A nanobody against replication factor A protein 3

A surface that mixes oily and polar groups asks two things of a binder: it must cover the nonpolar side chains, and it must repay any charge or backbone group that it takes away from water. The site studied here, on replication factor A protein 3 from Chlorellaceae, posed that problem, with phenylalanine, proline and isoleucine lying among acidic and basic residues.

Target sequence: MQGINISAPAPRVNFELLGQHIGKRVRLVGKVEGVQGNSLQLRAADDGIVTVALRGAAPSDLFIEVEGTVDSPTALREESSTGFGSNFDMANYNELCKLSHGEFRPLFV

Starting nanobody (VHH) sequence: QVQLQESGGGLVQAGGSLRLSCAASGSITGRYYMTWYRQAPGKQREWVATMKSDGTLWYASSVEGRFTLSRDNAKNTVYLQMNSLKPEDTAVYYCNLPTGRGVYWGQGTQVTVSS

Predicted structure:
């Protein structure tokens, strides 16, 4: 029996990668664009809008990381989130995401 | 600004077929993910299928093999062909288009599958 690995972090992804992770936990950083009911609109580093099903209160920071389960190629269910304030280098983050899912993926997971 | 209009719903016997249409009016530029959701009475909205602008397709496991997405680019319309329908497919079906300005929804079309 394989042991349970309770400490492995969810991979960091951008919008284009959500469709490859349906049903799995991921981490995604984005800019808050708006809230509609219990639904957060989050602009990812590669400029796609992710619909996030909020677990609770809407975030107060402009940039956040959401960790949660991918429900569809464009939707994520929040399990937790972390705020990054109002300044964040989304371009550098996007390049990091591309590297972590390319030839350098073993170094980032 | 985009407006979405669903059509093609109705009453059908189990095992039957329907084709839903989602027609978009307004400008859709660049990358898009035209999506179908459904909601049965008293249940949470459920993802059904997504078509990316480059033609990539995704299906929920509950419908894979029975539902097929297609599109007519000249009409700005995405189709959902629903075959082998089951009573549990009964729901209001919505098309959805997330954009940088917001998330657009159609008004929904009712699909009812009788036993």
């Amino acid at each position: 029996m394989q042991g349970i690995n309770i400490s492995a972090p969810a991979p960091r992804v951008n919008f284009e990668l959500l469709g490859q992770h349906i049903g799995k936990r991921v981490r995604l950083v984005g800019k808050v664009e708006g809230v509609q009911g219990n639904s957060l609109q989050l602009r990812a580093a590669d400029d796609g809008i992710v619909t996030v099903a909020l677990r609770g209160a809407a975030p107060s920071d402009l940039f956040i990381e959401v960790e949660g389960t991918v429900d569809s190629p464009t939707a994520l269910r929040e399990e937790s989130s972390t705020g990054f304030g109002s300044n964040f280098d989304m371009a550098n983050y996007n390049e990091l995401c591309k590297l972590s899912h390319g030839e350098f993926r073993p170094l980032f997971v | 600004q985009v407006q979405l209009q669903e059509s093609g719903g109705g009453l059908v016997q189990a095992g039957g077929s329907l084709r839903l249409s989602c027609a978009a009016s307004g400008s859709i530029t660049g990358r898009y993910y035209m999506t179908w959701y459904r909601q049965a009475p008293g249940k949470q909205r459920e993802w059904v299928a997504t078509m990316k602008s480059d033609g990539t397709l995704w299906y929920a496991s509950s419908v894979e093999g029975r539902f097929t997405l297609s599109r007519d680019n000249a009409k700005n319309t995405v189709y959902l062909q629903m075959n082998s329908l089951k009573p549990e497919d009964t729901a209001v079906y919505y098309c959805n288009l997330p954009t940088g300005r917001g998330v657009y929804w159609g008004q929904g079309t009712q699909v009812t599958v009788s036993s």

Residues were numbered sequentially along each chain, not by an antibody scheme. Nothing was measured in a laboratory, and both the structures and the effect of each change were computed predictions.

In the starting model, the nanobody's CDR1 and CDR2 loops, helped by framework residues Tyr37 and Trp47, met the target's helical Phe15, Glu16 and Gly19, its Ile22, and its stretch from Ser72 to Thr74. CDR3 reached the target's strand residues Arg43 and Ile49. Each design made one change to the baseline, meaning the best design up to that point, and was compared with it.

1. Y33Q replaced a CDR1 tyrosine that lay against the target's Phe15, Pro73 and Thr74 and hydrogen-bonded to its Glu16. The Y33Q variant was predicted to bind the target far worse, and was dropped. It could not be placed reliably on the target. Glutamine can still form hydrogen bonds, so the likelier deficit was the broad packing surface of the ring.

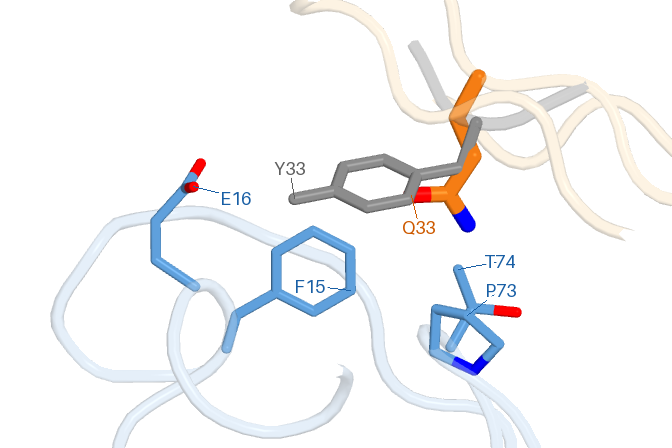
Y33Q, with the variant laid onto the earlier design's pose, showing the old side chain in gray, the new one in orange, and target Phe15, Glu16, Pro73 and Thr74 in blue. In every panel, a dashed line is a polar contact in that particular model; only those that persist from model to model count as bonds in the text.

2. T99S removed a methyl group from a CDR3 threonine that only grazed the target's Ile49. The computed effect on binding was neutral, and the baseline stood. Serine made the same glancing contact, which suggested that the methyl had contributed little.

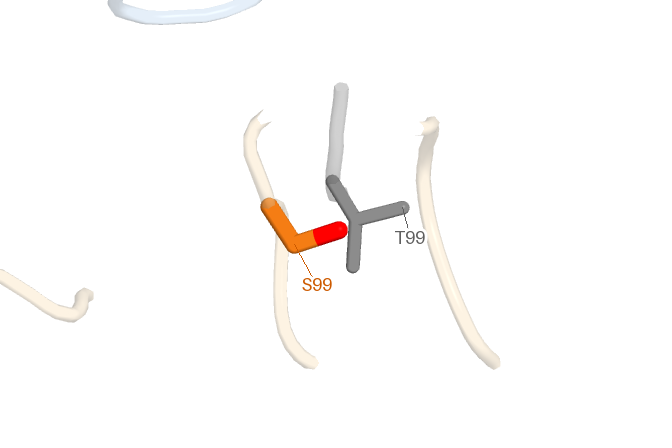
T99S, with no target residue close enough to be drawn.

3. W58S changed a CDR2 tryptophan that rested on the target's Gly19, Ile22 and Pro73 and hydrogen-bonded to the Gly19 backbone. Under W58S, predicted affinity went down sharply, so tryptophan stayed. No dependable bound arrangement emerged. Serine, being small and polar, probably left this largely nonpolar patch uncovered.

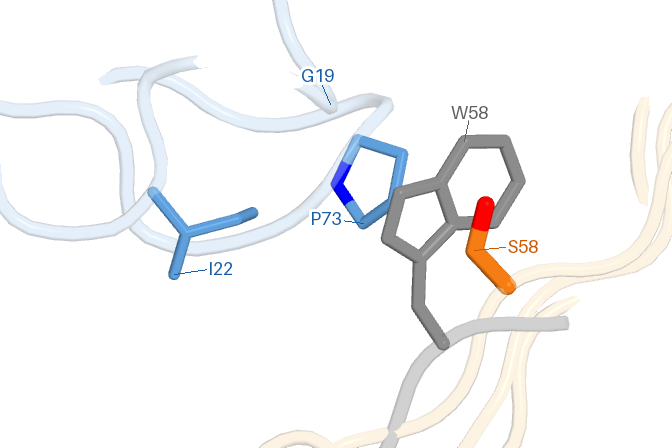
W58S beside target Gly19, Ile22 and Pro73.

4. G100N added a side chain to a CDR3 glycine whose backbone hydrogen-bonded to the target's Arg43. For this variant, the modelled strength of binding grew, and it became the baseline. Asn100 kept the same backbone bond, so the contacts did not explain the gain. Asparagine is less flexible than glycine and may have steadied the loop.

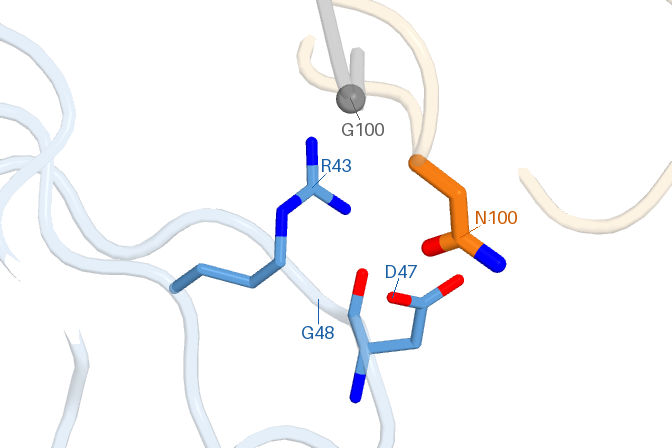
G100N, with the old binder laid onto the new pose, beside target Arg43, Asp47 and Gly48.

5. Y33I put a branched aliphatic residue in place of the tyrosine that touched the target's Phe15, Pro73 and Thr74 and bonded to its Glu16. In the prediction, the variant seemed to bind much less strongly than the baseline, and it was set aside. Its position on the target was uncertain. Nonpolar character alone was apparently insufficient, perhaps because isoleucine lacks the ring's reach and flat face.

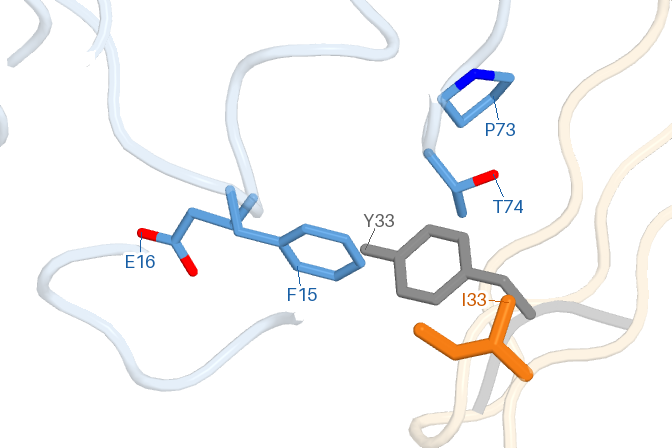
Y33I among target Phe15, Glu16, Pro73 and Thr74.

6. R101G stripped the side chain from a CDR3 arginine that merely brushed the target's Ile49. The variant was predicted to bind about as well, and was not carried forward. Glycine kept that faint contact, so neither the length nor the charge of arginine appeared to matter much here.

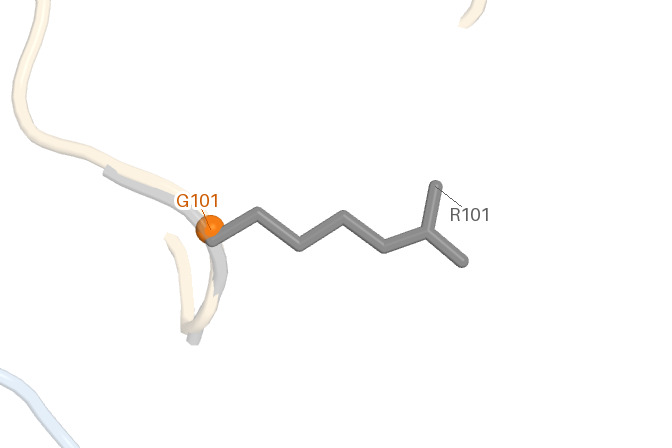
R101G, with no target residue near enough to appear.

7. W58F offered a smaller aromatic ring where tryptophan covered the target's Gly19, Ile22 and Pro73 and bonded to the Gly19 backbone. The predicted effect on binding was strongly detrimental, and the change was rejected. Phenylalanine still met Gly19 and Pro73, but it missed Ile22 and had no ring NH to donate. This baseline may have depended on those extra contacts, although the change could not separate the two.

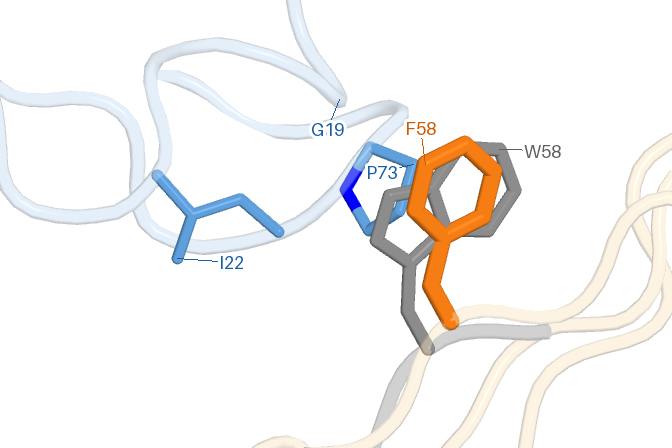
W58F with target Gly19, Ile22 and Pro73.

8. V103L lengthened a CDR3 valine that sat against the target's strand residues Gln41 and Ile49. Under V103L, computed affinity went down, and valine was retained. Leucine touched Gln41 but no longer Ile49. Valine branches next to the backbone and leucine one carbon farther out, so the compact shape probably suited this surface better.

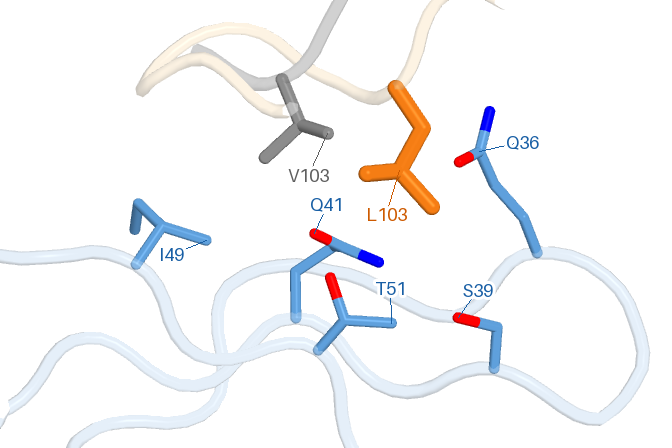
V103L near target Gln36, Ser39, Gln41, Ile49 and Thr51.

9. K52R exchanged one positive residue for another in CDR2, where lysine formed a salt bridge with the target's Glu16. The predicted strength of binding persisted, and the baseline was unchanged. Arg52 made no lasting contact with the target, while the binder's Asn100 gained a hydrogen bond to target Asp47. Either the salt bridge was worth little or the new bond offset its loss.

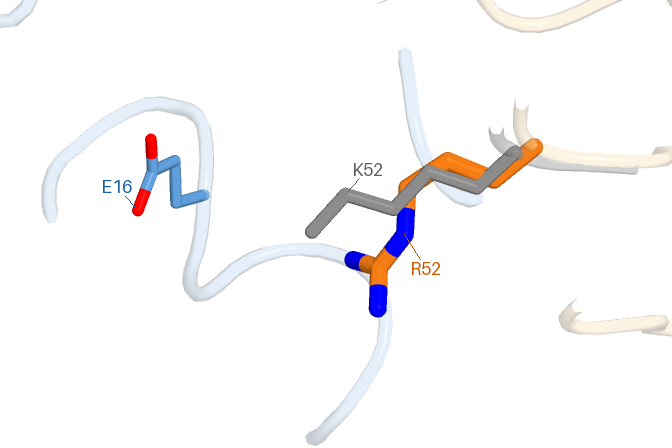
K52R beside target Glu16.

10. Y33G deleted the side chain that lay on the target's Phe15, Pro73 and Thr74 and bonded to its Glu16. As modelled, the variant seemed to bind far less strongly than the baseline, and it was discarded. No trustworthy placement was found. Glycine presumably left a gap in the interface and may also have loosened CDR1.

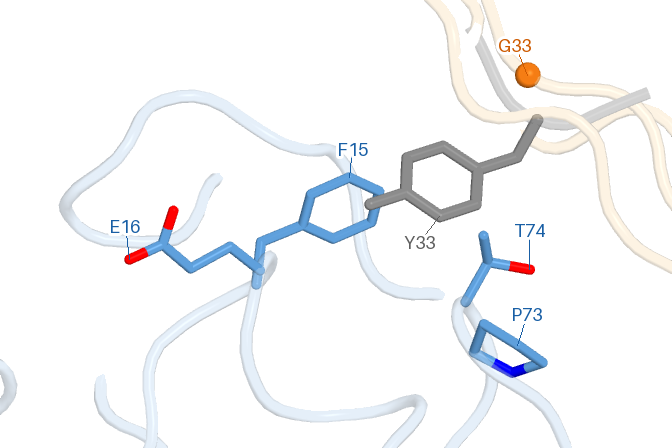
Y33G with target Phe15, Glu16, Pro73 and Thr74.

11. P98N replaced a CDR3 proline that leaned on the target's Thr74. The P98N variant was predicted to bind far better and became the baseline, with G100N still in place. Asn98 preserved the Thr74 contact and added a hydrogen bond to the backbone of target Ile49. Proline has no hydrogen bond donor, so the likely gain was a new polar link to the target's strand, perhaps helped by release of the ring's backbone constraint.

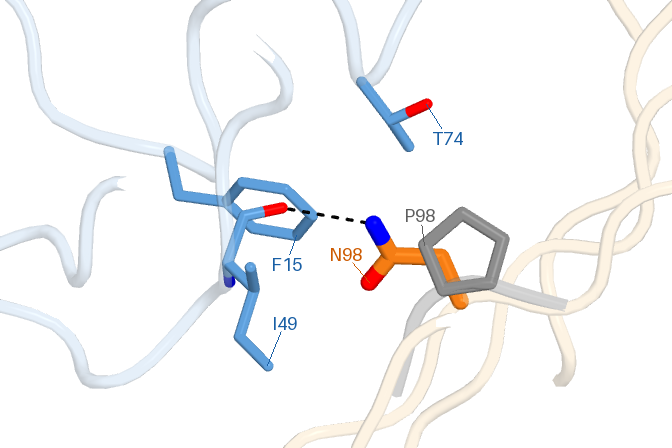
P98N beside target Phe15, Ile49 and Thr74.

12. Y33D introduced an acid at the CDR1 tyrosine, which in this baseline still contacted the target's Phe15, Pro73 and Thr74 but no longer bonded to its Glu16. The computed effect on binding was severely detrimental, and tyrosine stayed. Aspartate only skimmed Phe15 and Thr74. The binder's Arg31 lost its packing against Glu16, and its Trp58 gave up target Ile22 and the Gly19 backbone bond while picking up Gln20. A short, negative side chain near Glu16 probably combined poor packing with repulsion.

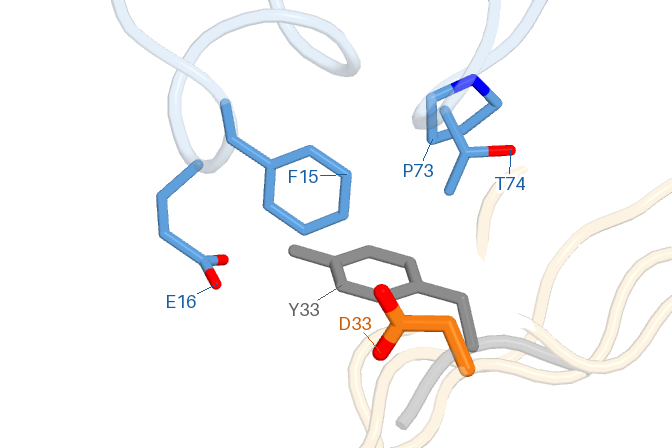
Y33D among target Phe15, Glu16, Pro73 and Thr74.

13. R31S shortened a CDR1 arginine that lay against the target's Phe15 and Glu16, formed a salt bridge with Glu16 and hydrogen-bonded to the Asp46 backbone. Under R31S, predicted affinity held steady, and the baseline was kept. Serine maintained none of these contacts. Charged groups must shed water to pair, which may explain why so well connected a residue proved dispensable.

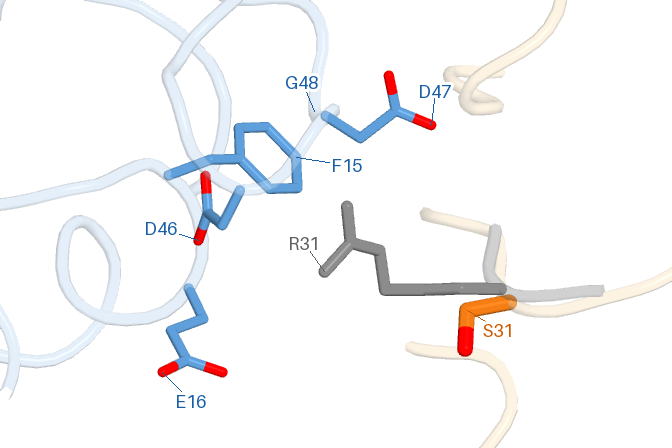
R31S near target Phe15, Glu16, Asp46, Asp47 and Gly48.

14. Y33R placed a long, positive side chain where tyrosine met the target's Phe15, Pro73 and Thr74. For this variant, the expected strength of binding persisted, and the change was not adopted. Arginine lost Pro73 but kept Phe15 and Thr74 and formed a salt bridge with target Glu16. The binder's Asn98 gained contact with Phe15 as its Arg31 lost it. Arginine's reach and flat guanidinium group plausibly stood in for the ring, with the charge pair making up any shortfall.

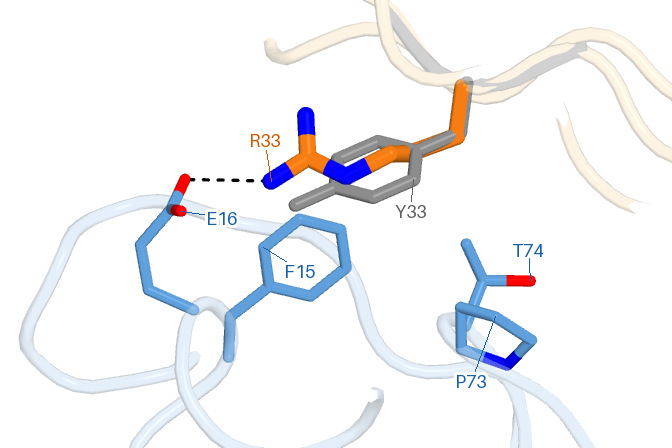
Y33R with target Phe15, Glu16, Pro73 and Thr74.

15. W58I substituted an aliphatic residue for the tryptophan that spanned the target's Gly19, Ile22 and Pro73 and bonded to the Gly19 backbone. In the prediction, the variant seemed to bind about as strongly as the baseline, which remained in place. Isoleucine touched only Pro73. The binder's Asn98 gained contact with target Phe15, and its Lys52 lost the salt bridge to target Glu16. These contacts did not explain why isoleucine was tolerated when phenylalanine had not been. P98N, acquired in between, may have eased the dependence on Trp58, but the two substitutions were never compared on one baseline.

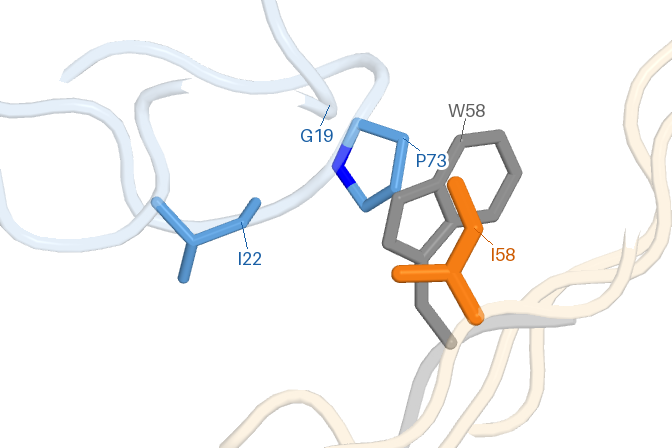
W58I beside target Gly19, Ile22 and Pro73.

16. N100R changed the CDR3 asparagine, which by now hydrogen-bonded to the target's Asp47 as well as holding its Arg43 through the backbone. The variant was predicted to bind about as well, and asparagine was kept. Arginine retained the backbone bond and formed a salt bridge with Asp47. The charge pair apparently offered no net advantage over a neutral hydrogen bond.

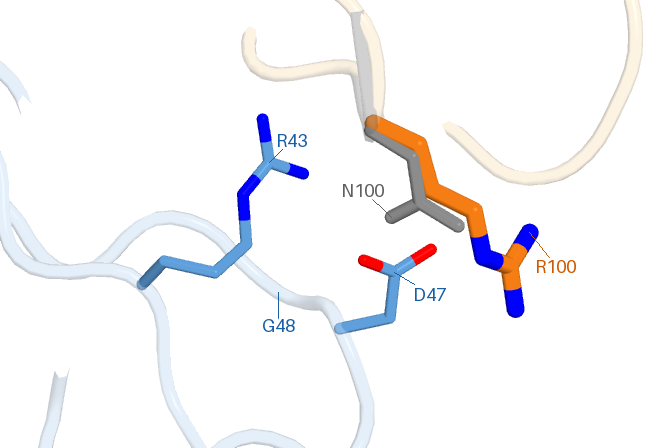
N100R with target Arg43, Asp47 and Gly48.

17. Y33G, this time on the baseline carrying P98N, removed the ring that rested on the target's Phe15, Pro73 and Thr74. Its predicted effect on binding was again strongly detrimental, and it was rejected. The variant had no reliable bound position. Whatever Asn98 added, it appeared unable to compensate for an empty position 33.

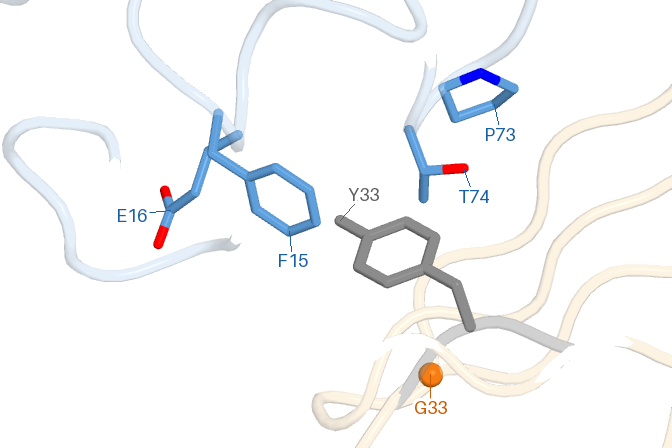
Y33G beside target Phe15, Glu16, Pro73 and Thr74.

18. Y33F took only the hydroxyl from the tyrosine contacting the target's Phe15, Pro73 and Thr74. Under Y33F, modelled affinity held steady, and the baseline stood. Phenylalanine reproduced those contacts, which suggested that in this baseline the ring did the work and the hydroxyl was optional.

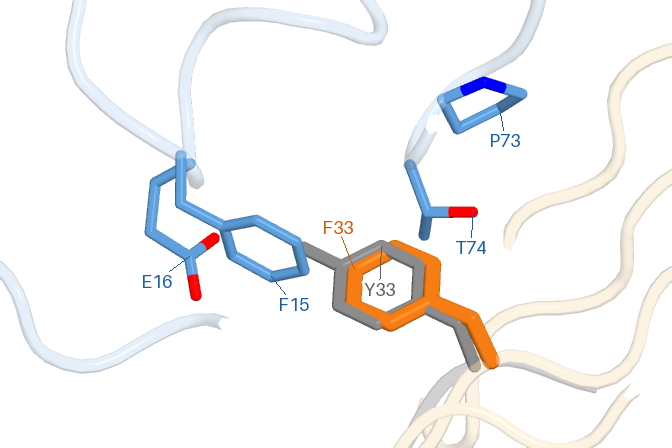
Y33F among target Phe15, Glu16, Pro73 and Thr74.

19. R31K put lysine in place of the CDR1 arginine that touched the target's Phe15, paired with its Glu16 and bonded to its Asp46 backbone. For this variant, the computed strength of binding persisted, and arginine stayed. Lysine kept the packing and salt bridge with Glu16 but lost the other contacts. Together with the serine result, this implied that position 31 made few demands.

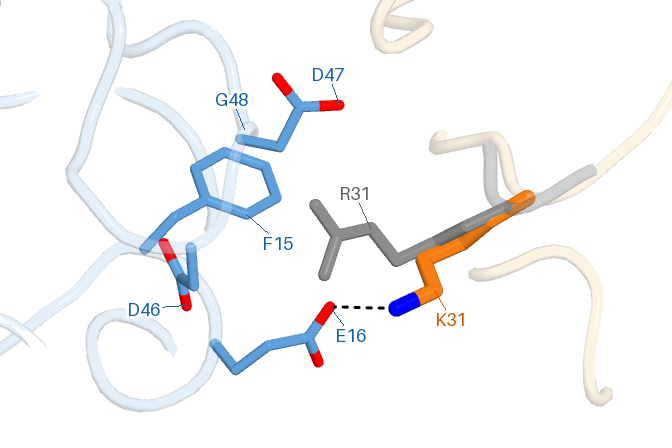
R31K near target Phe15, Glu16, Asp46, Asp47 and Gly48.

The best design overall was design 11, carrying G100N and P98N. It was predicted to bind far better than the starting nanobody, and its interface was modelled with confidence.

Final sequence: QVQLQESGGGLVQAGGSLRLSCAASGSITGRYYMTWYRQAPGKQREWVATMKSDGTLWYASSVEGRFTLSRDNAKNTVYLQMNSLKPEDTAVYYCNLNTNRGVYWGQGTQVTVSS

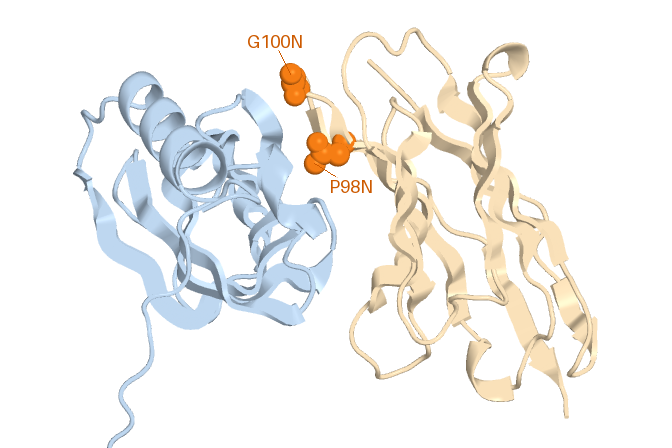
The whole final complex, with the target in pale blue, the binder in pale orange, and the side chains that differ from the start as orange spheres.

The predictions favored a binder that covered the target's nonpolar patch and made polar links to its strands. Both gains came in CDR3: asparagine at 98, bonded to the backbone of target Ile49, and asparagine at 100, engaging target Arg43 and Asp47, where arginine served about equally. Binder position 33 needed a large side chain with a flat group against target Phe15 and Thr74, whether tyrosine, phenylalanine or arginine. Tryptophan was the safest choice at 58, although isoleucine was tolerated once Asn98 was present, and compact valine suited 103. The binder's Tyr37, Trp47 and Thr50 also contacted the target but were never varied, while its positions 31, 52, 99 and 101 accepted the changes tried. The choices to avoid, on the baselines where they were modelled, were glycine, aspartate, glutamine or isoleucine at 33, serine or phenylalanine at 58, and leucine at 103.